Engineer: The target is a bacterial VOC domain-containing protein.

Target sequence: MNEITQSWSLKMTAPLEPGIVCNDIERMLGFYVGVLGLNLVADADTTPEMSRRFGATPYGYRIVRLQTPYGERIKLVRPNRQPPKPNPVPEWIYERHGLAYLTFVIEGISGVAQHLKEHGVKLISDEPIEVRKGVFALYSLDPEGNYVEFVEYPDIASYRPDLVK

Starting binder: KPLVDLFRDKLDEIDAGTADPDAQIDAFLGHFRSEEDFARFLREFYASYFFSGDSTPEGRAVFRAFQRRAFEFFRRR

Here is the predicted structure of the unmutated complex.
Amino acid sequence: MNEITQSWSLKMTAPLEPGIVCNDIERMLGFYVGVLGLNLVADADTTPEMSRRFGATPYGYRIVRLQTPYGERIKLVRPNRQPPKPNPVPEWIYERHGLAYLTFVIEGISGVAQHLKEHGVKLISDEPIEVRKGVFALYSLDPEGNYVEFVEYPDIASYRPDLVK
Amino acid sequence: KPLVDLFRDKLDEIDAGTADPDAQIDAFLGHFRSEEDFARFLREFYASYFFSGDSTPEGRAVFRAFQRRAFEFFRRR
Repeated sequence: MNEITQSWSLKMTAPLEPGIVCNDIERMLGFYVGVLGLNLVADADTTPEMSRRFGATPYGYRIVRLQTPYGERIKLVRPNRQPPKPNPVPEWIYERHGLAYLTFVIEGISGVAQHLKEHGVKLISDEPIEVRKGVFALYSLDPEGNYVEFVEYPDIASYRPDLVK
Repeated sequence: KPLVDLFRDKLDEIDAGTADPDAQIDAFLGHFRSEEDFARFLREFYASYFFSGDSTPEGRAVFRAFQRRAFEFFRRR
């Protein structure tokens, strides 16, 4: 009888970094850098040879790294040859399988809503929705139809005591 | 005139063939007193030029070259 092997765990050294494949990376940068204020920290090209080794695309790509105030990074990727049409944007957020949305946990959600409206960003509701007592949420779309959620908690320390201190 | 409008005027001059792109970029970098000034300009320019959808392929290429040179400029200071 074989005993259970010693357990393994993933040893992360930085926060998770989602990647988004873009049709129009400049307009996407306009949203994430220009409207949301994320910091552009790197902008590089990857050769077709290296790109093929990763299984990413046969043609190479541009990748731009954006960083949040908490140090998380989002990667925007433009393949050097665009794939066929992007996935349709569903009428309802949870009616498309796969990676569905990003959430920014913030303060001042009414000001965020106003800021997004002033820039012509599509909002799912005209104002933040109270989803639980004191917790407000707001969904928007980026220029390519990816859902971006903003959430304000009344007491962040109660929700994420691990981030206090 | 805000720095964003000034840079867009420089792009128009470059597109019209009336200005040297390298000289325009170097002169424009002199308007920034700090990396924070540059970061604020960058956010404002991305919001106005790229998000609005009025960017051109030529303007995008010139701005990408400017951005690379600006990062080198501020990392040395």

Analyst: All structures and binding changes here are computed predictions, not experimental observations.

Engineer: The first design changes the binder's F to Y at position 51, Q to N at 67 and F to L at 71. F51 sits against target G30, F31, V35, H119, V121 and P143. Q67 and F71 touch target L40, and Q67 hydrogen-bonds to target D43. Does it bind more tightly?

Analyst: No, predicted binding is essentially unchanged, so the start remains our reference. Y51 fills the same pocket and adds a backbone hydrogen bond to target R27. The shorter N67 loses its hydrogen bond, and L71 shifts to target V41.

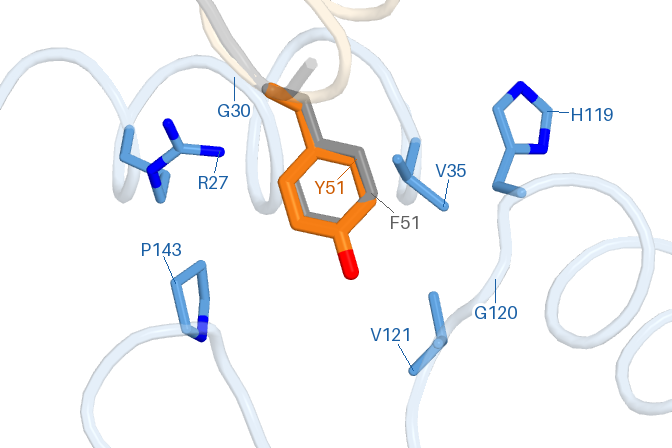
F to Y at 51 near target R27, V35 and H119, with the old side chain gray, the new one orange and target residues blue. Dashes in these pictures mark polar contacts in a single prediction; a bond that most other predictions lack is treated as absent in the text.

Engineer: What do A to I at 39, L to R at 42 and F to Y at 51, all on the binder's third helix, do to the complex? Neither A39 nor L42 has a steady contact.

Analyst: They are predicted to strengthen it, and this becomes the reference. R42 hydrogen-bonds to target N39 and the backbone of L40, and rests against L40. I39 only grazes the target, and Y51 keeps the pocket. Arginine's long reach to that strand plausibly helps, though this design doesn't isolate it.

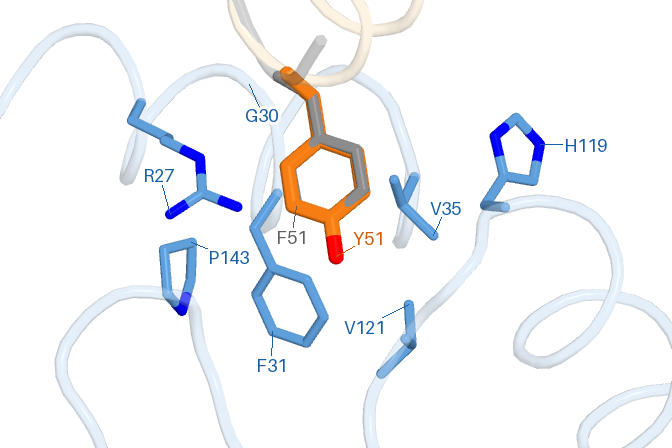
F to Y at 51, with target F31, V35, H119 and P143.

Engineer: Does affinity improve with I to T at 39, Y to I at 46 and R to H at 68? I39 skims target N39, Y46 covers target L29, G30, V33 and L40, and R68 forms a salt bridge with target D45.

Analyst: No, predicted affinity drops. T39 remains marginal, I46 reaches only target L29 and V33, and H68 trades the salt bridge for a hydrogen bond to the backbone of target D43. Lost ring coverage or lost charge pairing could be responsible.

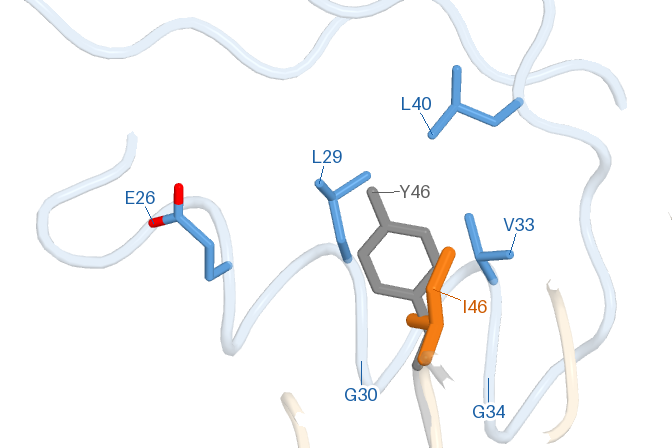
Y to I at 46, with target L29, G30, V33 and L40.

Engineer: Should I prioritize R to M at 43, F to Y at 50 and R to I at 60? Binder R43 lies on target G34 and G37, hydrogen-bonding to the backbone of G34 and V35. F50 and R60 touch target E26, and R60 pairs with target D24.

Analyst: There's no particular reason to; predicted binding holds level. All three replacements keep the packing, while those hydrogen bonds and the salt bridge disappear. Such polar links may be dispensable, unless the mutations offset one another.

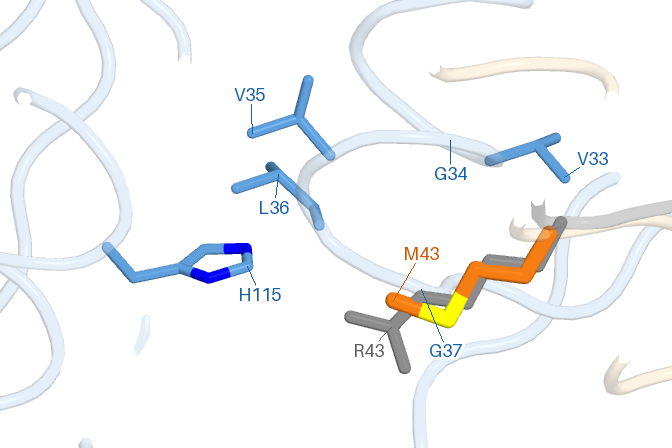
R to M at 43, with target G34, V35 and G37.

Engineer: Take R to T at 42, Y to N at 46 and R to Y at 68. The old residues hold the target's N39 and L40, the patch around V33, and D45, respectively. Is binding tighter than the reference's?

Analyst: No, it is predicted to be far weaker. The binder can't be placed reliably, so the new contacts are unknown. Disturbing three attachment points at once may be too much.

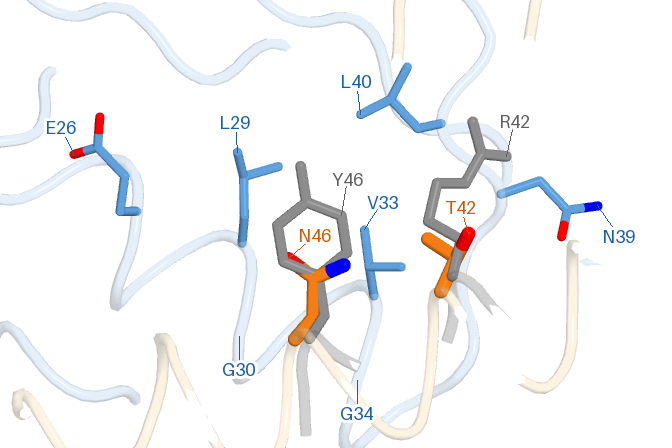
Y to N at 46 and R to T at 42, with target V33, N39 and L40.

Engineer: What about Y to H at 46, A to R at 47 and R to M at 64? Y46 spans its patch, A47 touches target G34, and R64 pairs with target D43 and D45 beside R62.

Analyst: The modelled complex weakens. R47 extends to target H119, but H46 loses target G30 and L40, and M64 gives up its salt bridges. Either the smaller ring or the missing charge might outweigh the added contact.

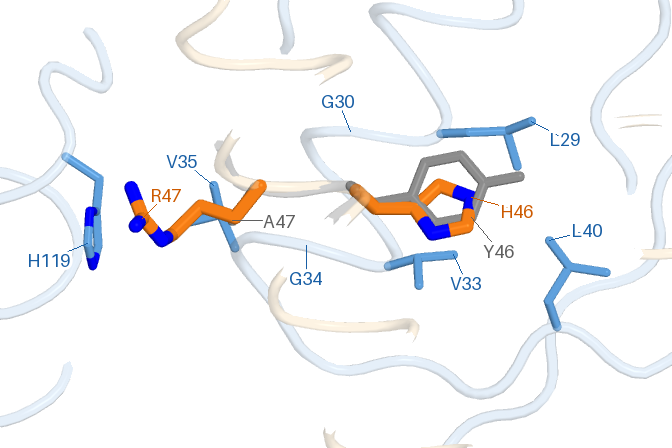
Y to H at 46 and A to R at 47, with target L29, V33, G34 and H119.

Engineer: Does F to L at 71 alone improve affinity? That ring, on the binder's fourth helix, leans on target L40 and V41.

Analyst: No, computed affinity is steady, and F71 stays. Leucine only brushes target L40, while binder R68 picks up contacts with target D43. The ring appears unnecessary.

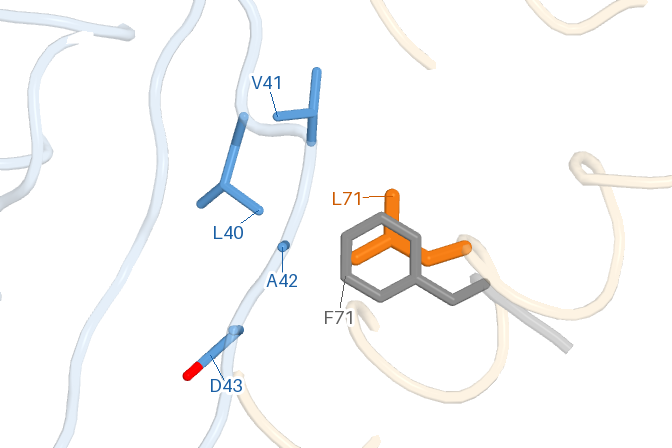
F to L at 71, with target L40, V41 and D43.

Engineer: Should I prioritize R to E at 60? The arginine pairs with target D24 and lies against E26.

Analyst: Yes, predicted binding rises, making this the reference. E60 still lies against target E26, but loses the salt bridge and brings two negative charges together. These contacts don't explain the gain.

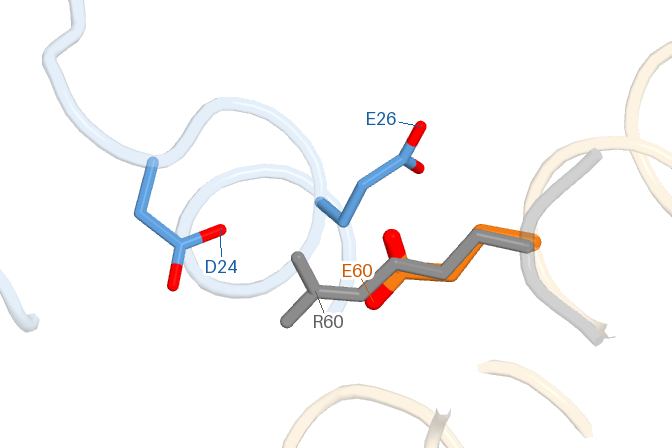
R to E at 60, with target D24 and E26.

Engineer: Is binding tighter with R to Y at 43, Y to F at 46 and R to S at 64? Binder R43 sits on target G34 and G37, Y46 on the patch around target V33, and R64 bridges target D43 and D45.

Analyst: No, it is expected to be much weaker, with no trustworthy binding arrangement to inspect. A bulky ring against the glycines, a missing hydroxyl or lost salt bridges could each contribute.

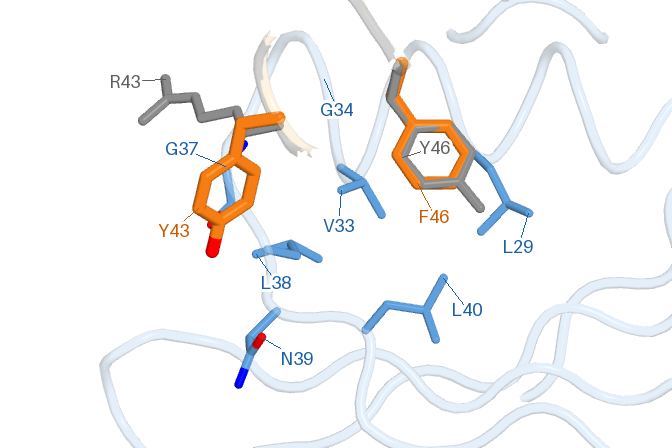
R to Y at 43 and Y to F at 46, with target V33, G34, G37 and L40.

Engineer: What does D to A at 12 do? It's on the binder's first helix, with no lasting target contact.

Analyst: Nothing notable in the prediction, so D12 stays. Alanine makes no steady contact either, which fits a position outside the interface.

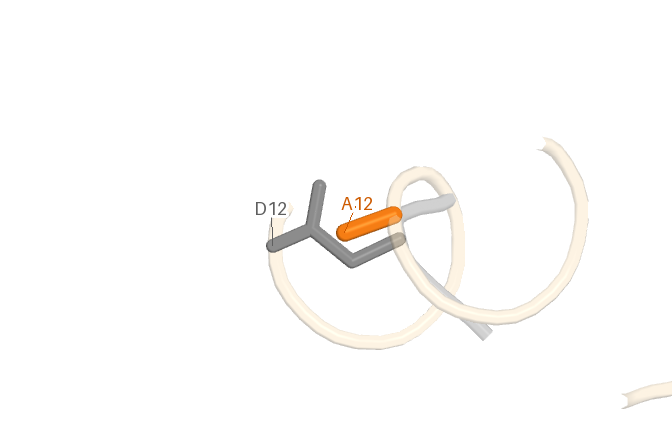
D to A at 12, with no target residue near enough to draw.

Engineer: Does affinity improve with E to R at 60, R to E at 64 and R to M at 68? E60 touches target E26, R64 pairs with target D43 and D45, and R68 with D45.

Analyst: No, predicted affinity drops sharply. R60 merely touches target E26, E64 faces the like-charged target D43, and M68 loses contact. Binder R42 and Y46 also slip off target L40. The acidic strand probably prefers positive partners, though undoing the mutation at 60 may cost something too.

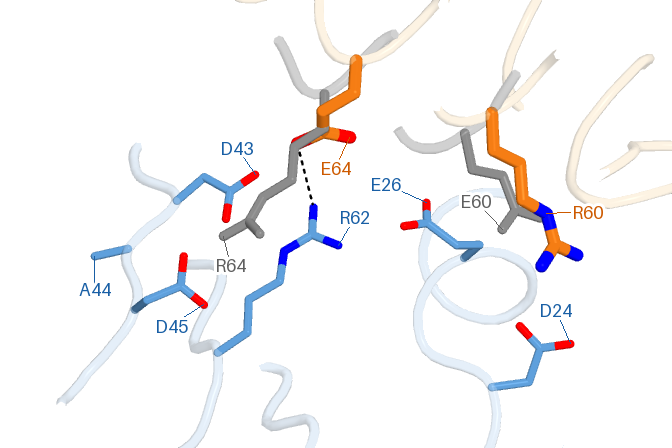
R to E at 64 and E to R at 60, with target E26, D43, D45 and R62.

Engineer: Should I prioritize Y to P at 51? The tyrosine occupies the pocket lined by target F31, V35, H119, V121 and P143.

Analyst: No, deprioritize it; predicted binding falls steeply. Proline makes only a backbone hydrogen bond to target R27, and binder F50 moves from target E26 toward G30, F31 and V35. The pocket likely needs a large ring, and proline may also distort the helix.

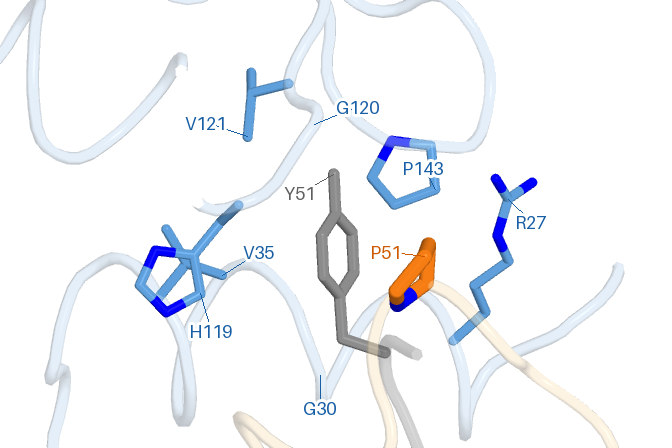
Y to P at 51, with target R27, V35, H119 and P143.

Engineer: Does R to L at 42 bind more tightly? The arginine hydrogen-bonds to target N39 and the backbone of L40.

Analyst: No, modelled binding is far weaker. Leucine's side chain can't hydrogen-bond and hardly reaches target V33 and L40. Binder R43 shifts to target N39, apparently without compensating. This lone reversal suggests R42 drove much of the earlier gain when it arrived.

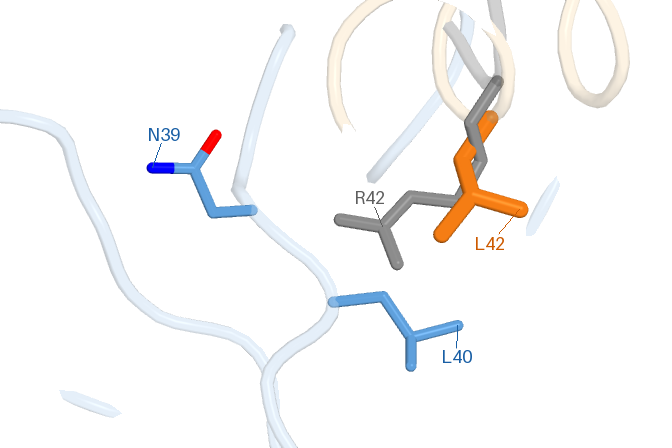
R to L at 42, with target N39 and L40.

Engineer: What does E to Y at 60 do to the complex? The glutamate sits against target E26.

Analyst: It is predicted to weaken it greatly. Tyrosine touches the same residue and removes the like-charge pairing, so the contacts leave this unexplained. A rigid ring may fit poorly here.

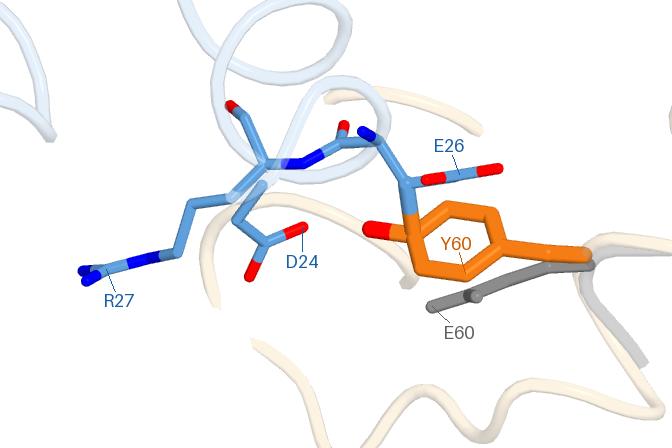
E to Y at 60, with target D24, E26 and R27.

Engineer: Do Q to A at 24, F to L at 71 and E to A at 72 improve affinity? Only F71 contacts the target, at L40 and V41.

Analyst: Yes, predicted affinity improves, and this becomes the reference. Neither alanine has a steady contact, L71 lightly touches target L40, V41 and A42, and binder R43 gains a hydrogen bond to the backbone of target V35. Leucine alone was neutral earlier, so the alanines may help indirectly, perhaps by stabilizing their helices.

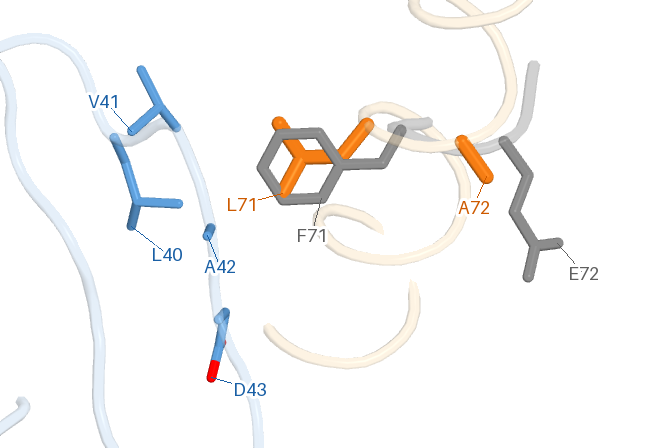
F to L at 71 and E to A at 72, with target L40, V41 and A42.

Engineer: Should I prioritize S to T at 52? The serine neighbors Y51 but has no steady target contact.

Analyst: Nothing argues for it; predicted binding is unchanged, so S52 stays. Threonine's extra methyl group finds no lasting partner either.

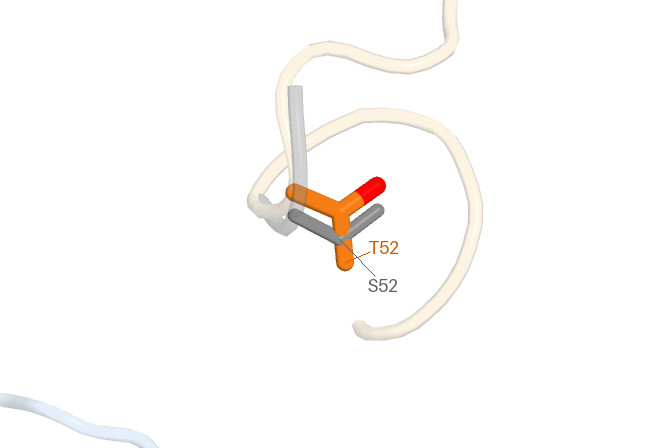
S to T at 52, with no target residue within drawing range.

Engineer: Which design is best overall?

Analyst: The current reference, predicted to bind far better than the start, with a confidently modelled interface. It carries A24, I39, R42, Y51, E60, L71 and A72.

Final binder: KPLVDLFRDKLDEIDAGTADPDAAIDAFLGHFRSEEDFIRFRREFYASYFYSGDSTPEGEAVFRAFQRRALAFFRRR

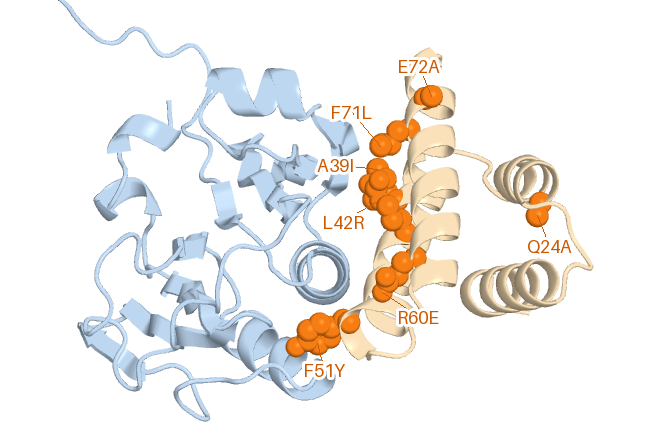
The final complex, with the target pale blue, the binder pale orange and side chains differing from the start as orange spheres.

Engineer: What does this target want from a binder?

Analyst: The predictions favor arginine at binder position 42, hydrogen-bonding to target N39 and L40, and an aromatic ring at 51, filling the pocket around target F31, V35 and H119. They also favor tyrosine at 46 over target L29, G30 and V33, and arginines at 64 and 68 facing target D43 and D45, though those three were only changed alongside other mutations. Glutamate does best at 60, for unclear reasons, while 43, 50 and 71 tolerate some substitution. They argue against leucine at 42, proline at 51, tyrosine at 60 and, less certainly, smaller residues at 46 or negative charge at 64.